# A nanobody against a bacterial cyclase, one step at a time

## The starting design and its interface

The target is a bacterial cyclase, or possibly one domain of it: MPFVVRIEHSVPSFEKWKQAFDGDPADRKGSGVRRYQILRPQDDPNYVMIDLEFDTAGDAERFLRALERIWSGAGKAFMHNARARVAARVEAKEL

The starting binder is a 126-residue nanobody (VHH): DVQLVESGGGLVQAGGSLRLSCAASGFTSGNTAMYWGRQAPGKGREWVSGIDRFLGMIAYASSVKGRFTISRDNAKNTLYLQMNNLKPEDTALYYCVKQVVTVDDDGDVESDIEYWGQGTQVTVSS

Residues are numbered sequentially along each chain, not by an antibody scheme. Every structure and binding effect described here is computed, not measured.

The nanobody sits on a largely helical site. Its CDR2 reaches in among target Phe63, Leu67, Trp71 and Phe78, with binder Leu55 and Met57 extending to the strand residues Ile7 and His9 of the target. CDR3 lies along the target helix carrying Arg62 to Ile70, where binder Asp112 forms a salt bridge with Arg69. CDR1 and the framework add contacts at the edges.

Each step alters the current lead, the best design so far, and is compared with it.

## CDR2 and CDR3 against the target helices

Step 1 is F54A, in CDR2. Carrying it, the binder is predicted to bind better than the starting design. Phe54 packed against target Asp27, Arg28, Ser31 and Phe63. Ala54 keeps the Phe63 contact and a backbone hydrogen bond to Arg28, while binder Trp47 and Gln99 pick up target Lys76. A large ring may sit poorly among mostly polar neighbours, so removing it could let the binder settle. F54A enters the lead.

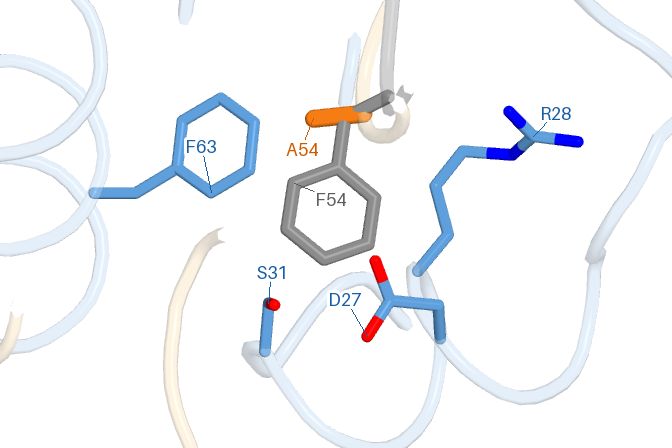
F54A beside target Asp27, Arg28, Ser31 and Phe63, with the old side chain gray, the new one orange and target residues blue. The close-ups each come from a single predicted structure, whose polar contacts are dashed; the text goes by what most predictions agree on, which may be fewer bonds.

Step 2 is A54S. Predicted binding after this change is on par with that of the current lead. Serine keeps alanine's contacts and adds a hydrogen bond to target Asp27, while the binder's Lys76 contacts disappear. Small size seems to matter more here than polarity. Ala54 stays.

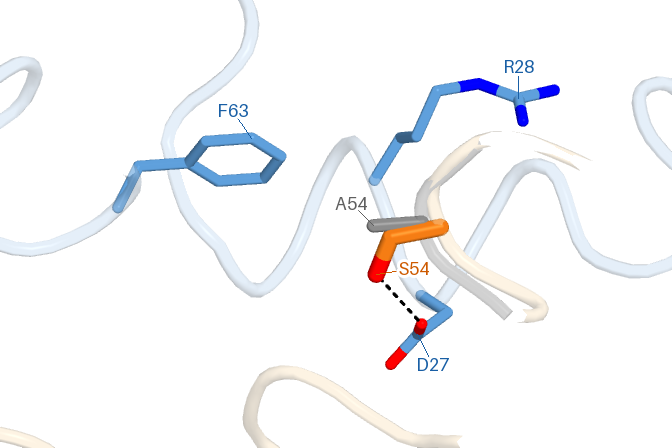
A54S with target Asp27, Arg28 and Phe63.

Step 3 is V101A, in CDR3. On this prediction, it would make binding weaker. Valine covers target Ala66, Arg69 and Ile70, whereas alanine no longer reaches Ala66. The Lys76 contacts go too, but they went in step 2 without an evident cost, so thinner packing on the helix is the likelier cause. Val101 is kept.

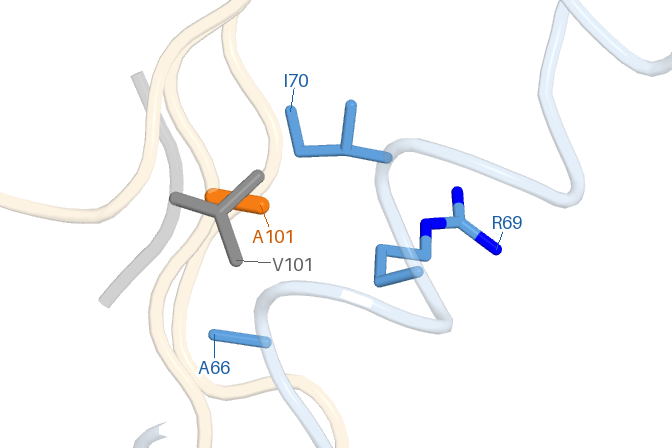
V101A with target Ala66, Arg69 and Ile70.

Step 4 is R53K, in CDR2. This variant is predicted to be no different from the current lead in binding. Both side chains pack on target Asp24 and form a salt bridge with it, so one long, positive residue can apparently stand in for the other. The lead retains Arg53.

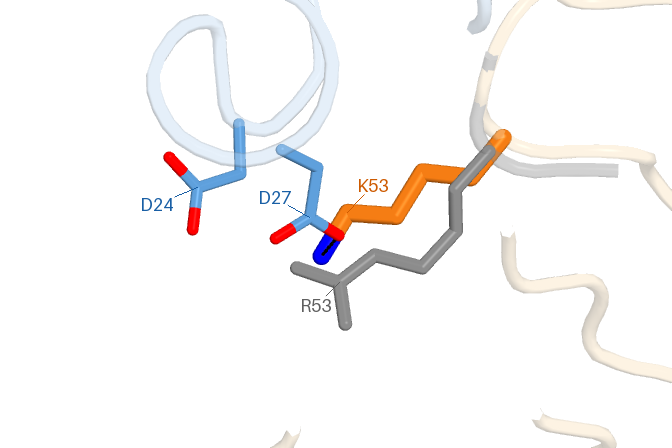
R53K with target Asp24 and Asp27.

## CDR2 and the target's aromatic residues

Step 5 is D52L. With it, the binder is expected to bind better than the current lead. Binder Asp52 hydrogen-bonded to target Trp71 and touched Phe78. Leucine gives up that bond and packs on Leu67, Ile70 and Phe78, while binder Tyr35 gains contacts with target Ala74 and Gly75. Burying a charge among nonpolar residues is costly, and the hydrogen bond probably did not repay it. D52L joins the lead.

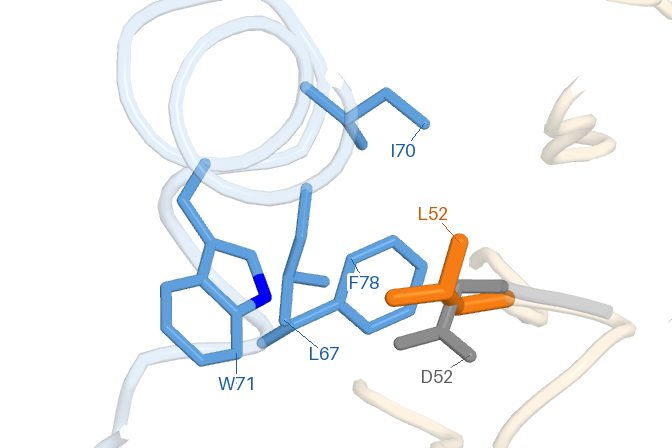
D52L with target Leu67, Ile70, Trp71 and Phe78.

Step 6 combines G50A and G56P, both in CDR2. Modelled binding after these changes is worse than that of the current lead. The glycines only grazed the target. Ala50 now packs on target Phe78, and Pro56 packs on Trp17, Ala20 and Phe21, with a backbone hydrogen bond to Trp17. However, binder Tyr35 loses its hold on target Gly75 and Phe78. The added bulk or stiffness may shift the loop, though neither change can be blamed alone. Both are dropped.

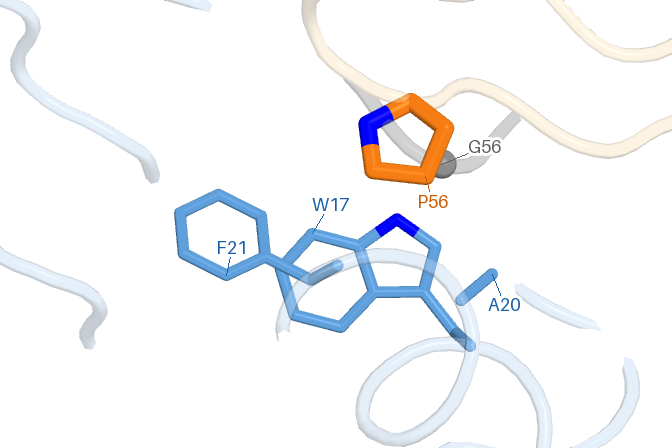
G56P with target Trp17, Ala20 and Phe21.

Step 7 is L52F. The prediction is that it would weaken binding. The ring keeps target Leu67 and Ile70 but trades Phe78 for Phe63, and binder Ala54 loses contacts with target Asp27 and Arg28. Phenylalanine is hydrophobic too, so its size or flat shape is the probable misfit. Leu52 stays.

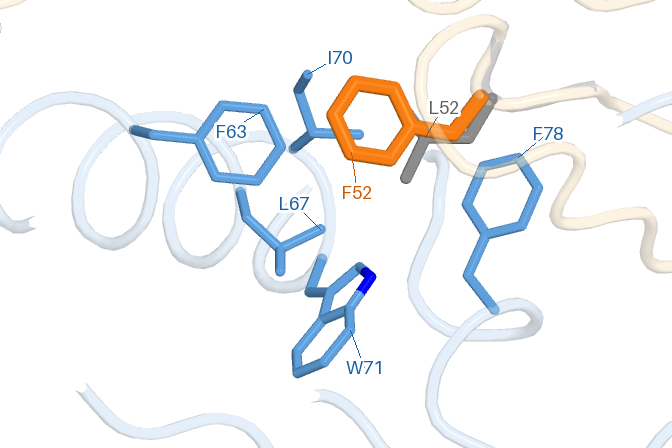
L52F with target Phe63, Leu67, Ile70, Trp71 and Phe78.

Step 8 is L52W. This variant is a weaker binder than the current lead in the model. Tryptophan packs on target Ile70 and Trp71 but loses Leu67 and Phe78, and binder Tyr35 lets go of target Gly75 and Phe78. The larger ring system seems unable to sit where leucine does, and it is not adopted.

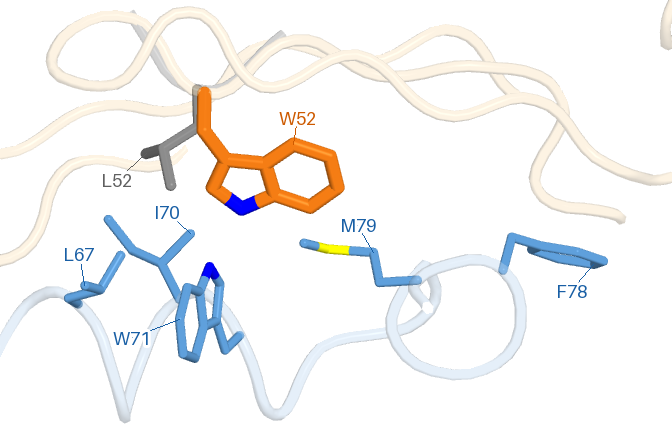
L52W with target Leu67, Ile70, Trp71, Phe78 and Met79.

Step 9 is M57T, further along CDR2. Carrying it, the binder is computed to bind worse than the current lead. Methionine spans target His9, Trp71 and Phe78. Threonine adds a hydrogen bond to His9 but falls short of Trp71, and binder Tyr35 again loses Gly75 and Phe78. A long, flexible, nonpolar chain appears to fill this space better. Met57 remains.

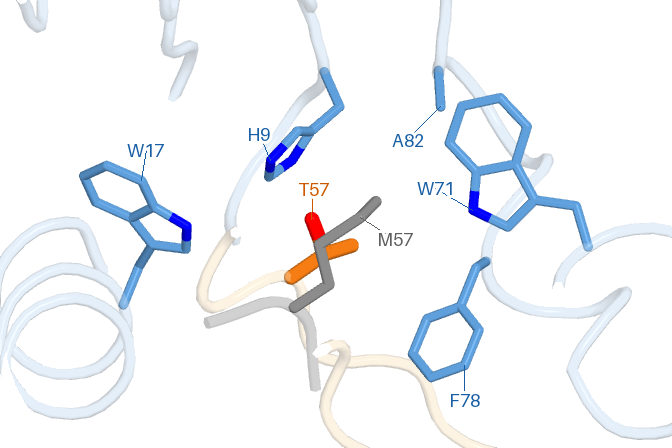
M57T with target His9, Trp17, Trp71, Phe78 and Ala82.

## Around the rim of the site

Step 10 is V103Y, in CDR3. Binding is predicted to fall below that of the current lead. Tyrosine touches target Arg62, Arg65 and Ala66, as valine does, and adds a hydrogen bond to the Arg65 backbone. These contacts do not explain the loss. Val103 is retained.

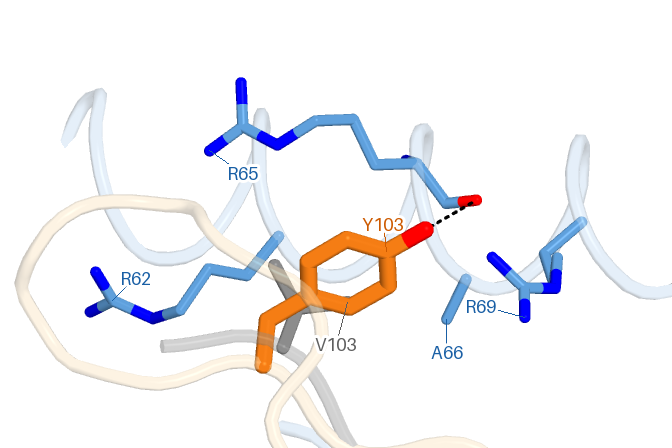
V103Y with target Arg62, Arg65, Ala66 and Arg69.

Step 11 is G56R, in CDR2. On this prediction, binding would be weaker. Where glycine hardly touched, arginine packs on target Ala20, Phe21 and Asp24, hydrogen-bonds to Trp17 and Ala20, and forms a salt bridge with Asp24. Meanwhile binder Ala54 loses contacts with target Asp27 and Arg28. Together with step 6, this suggests that the loop needs glycine's small size or backbone freedom. Gly56 stays.

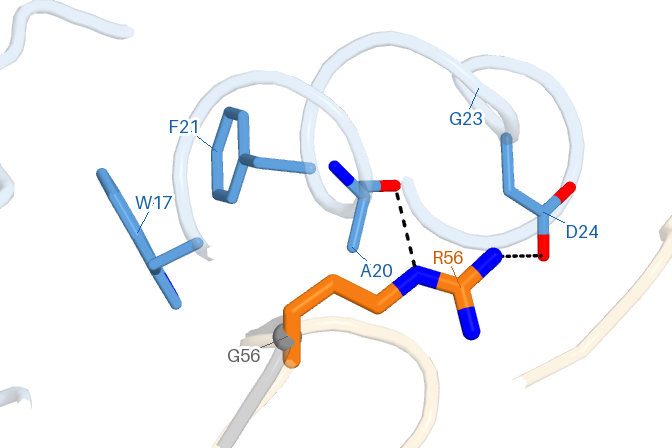
G56R with target Trp17, Ala20, Phe21, Gly23 and Asp24.

Step 12 is D105N, in CDR3. The variant is expected to bind much like the current lead. Aspartate's salt bridge with target Arg62 gives way to a glancing contact. Charge pairs at an interface edge compete with water, which may be why this one counts for little. The lead keeps Asp105.

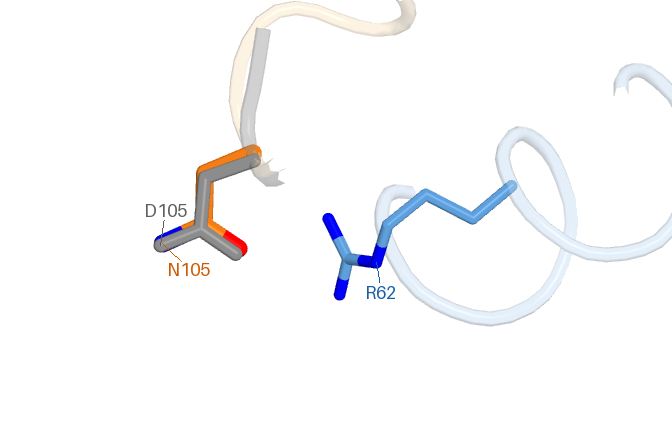
D105N with target Arg62.

## CDR1, CDR2 and the tip of CDR3

Step 13 pairs N31I in CDR1 with R53L in CDR2. Carrying both, the binder is predicted to bind far better than the current lead. Binder Asn31 hydrogen-bonded to target Ser31 and packed on Phe63 and Ala66. Isoleucine drops the bond and extends the packing to Ile70. Leu53 still rests on target Asp24, without arginine's salt bridge or its contact with Asp27.

Nearby, the backbone of binder Thr32 gains a hydrogen bond to target Asp27, and binder Leu55 regains target Trp71. Better nonpolar coverage is a plausible explanation, but the gain cannot be divided between the changes. Both enter the lead.

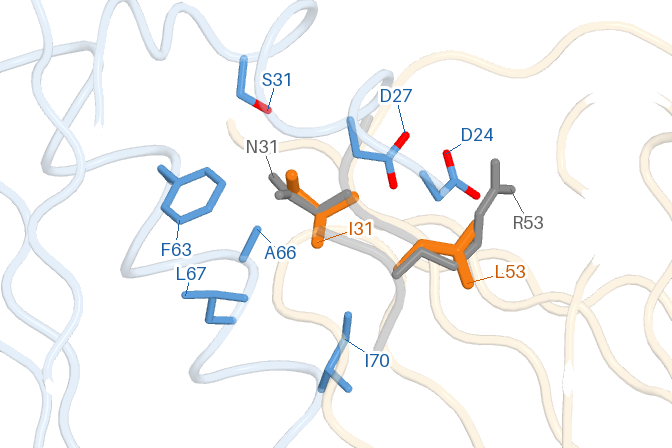
N31I and R53L with target Asp24, Asp27, Ser31, Phe63, Ala66, Leu67 and Ile70.

Step 14 pairs I51L in CDR2 with G107R in CDR3. Computed binding afterwards matches that of the current lead. Either residue at position 51 just brushes target Ala20 and Phe78. Gly107 skimmed target Arg65, and Arg107 makes no lasting contact. Both positions seem peripheral, and neither change is kept.

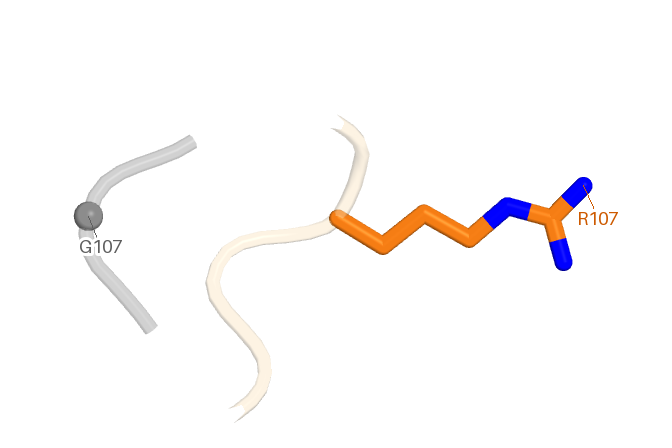
G107R, with the old binder laid onto the new pose and no target residue close enough to draw.

Step 15 is L52S, in CDR2. It would make binding weaker, according to the model. In this lead, binder Leu52 packs on target Leu67, Trp71 and Phe78. Serine reaches only Phe78, and binder Leu55 loses Trp71. A small polar residue probably leaves the pocket underfilled, so Leu52 stays.

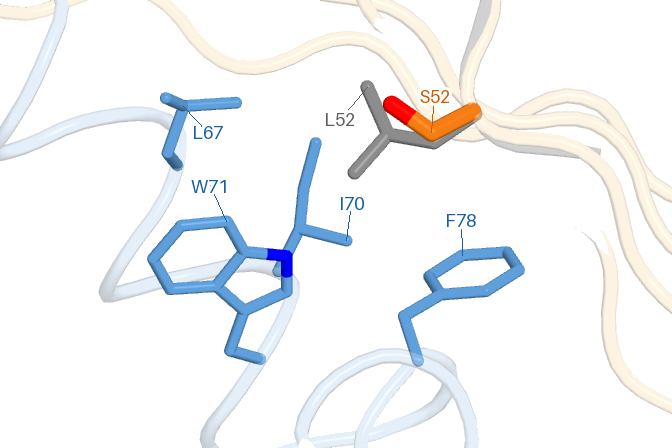
L52S with target Leu67, Ile70, Trp71 and Phe78.

Step 16 is L53S. This variant is a weaker predicted binder than the current lead. Serine keeps leucine's contact with target Asp24 and adds a hydrogen bond to it, so the contacts offer no clear explanation. Arginine, lysine and leucine all have longer carbon chains, and that bulk may be what serine lacks. Leu53 is kept.

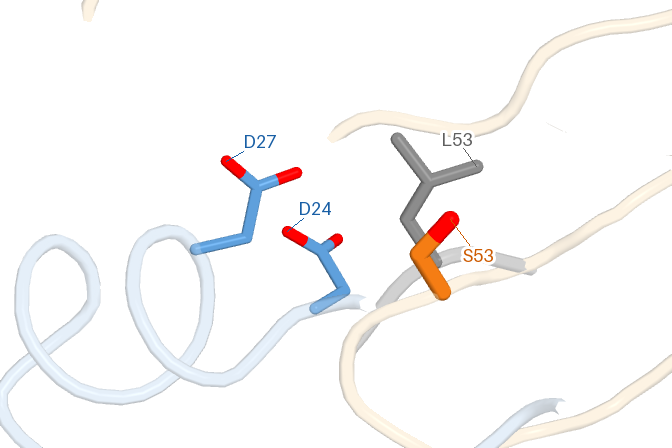
L53S with target Asp24 and Asp27.

Step 17 is L52E. With this change, the binder is predicted to bind worse than the current lead. Glutamate packs on target Leu67, Ile70 and Phe78 but misses Trp71, and binder Tyr35 loses target Gly75 and Phe78. It has the reach, but like the original aspartate it probably pays for placing a charge in a nonpolar pocket. Leu52 remains.

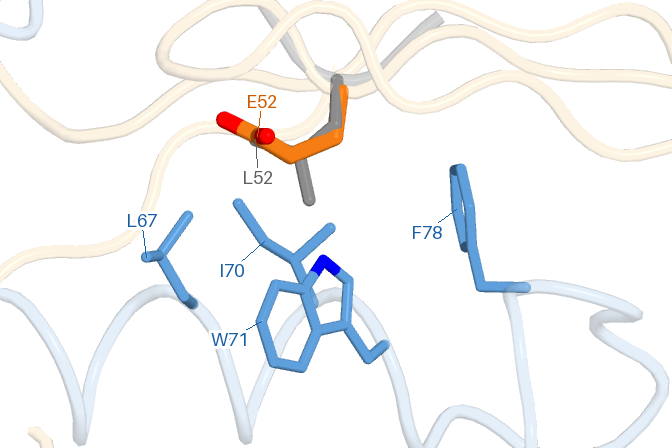
L52E with target Leu67, Ile70, Trp71 and Phe78.

## What this target wants from a binder

The best design overall comes from step 13 and carries N31I, D52L, R53L and F54A: DVQLVESGGGLVQAGGSLRLSCAASGFTSGITAMYWGRQAPGKGREWVSGILLALGMIAYASSVKGRFTISRDNAKNTLYLQMNNLKPEDTALYYCVKQVVTVDDDGDVESDIEYWGQGTQVTVSS

It is predicted to bind far better than the starting design, and its interface is modelled with confidence.

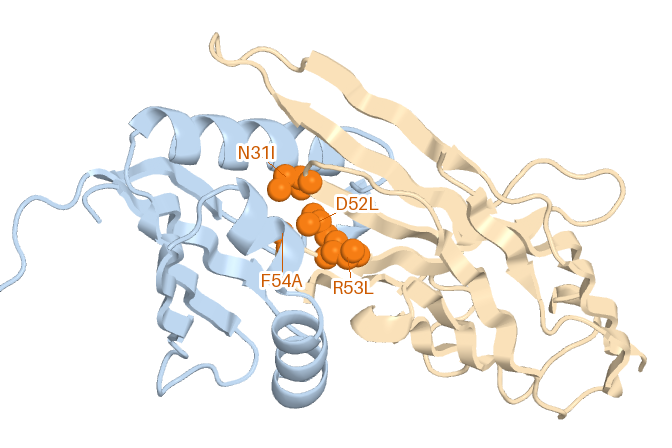
The whole final complex, with the target pale blue, the binder pale orange and side chains that differ from the start as orange spheres.

The predictions favor well-fitted nonpolar side chains on the target surface formed by Phe63, Leu67, Ile70, Trp71 and Phe78. Binder position 52 does best with leucine, ahead of the aromatic, acidic and small polar residues tried. Position 57 prefers methionine to threonine, and Leu55, never varied, packs alongside. Binder Ile31 and Leu53 are favored as a pair. Around them, the loop does best with a small residue at 54 and glycine at 56.

In CDR3, the predictions favor valine at 101 and 103 against the target helix. Binder Asp112 keeps its salt bridge with target Arg69, though its worth is untested, while the charge at 105 appears dispensable.

The predictions argue against a buried charge at 52, rings at 52, 54 or 103, and shortening the side chains at 52, 53, 57 or 101. Extra hydrogen bonds and salt bridges are no guarantee of a gain here, where fit appears to count for more.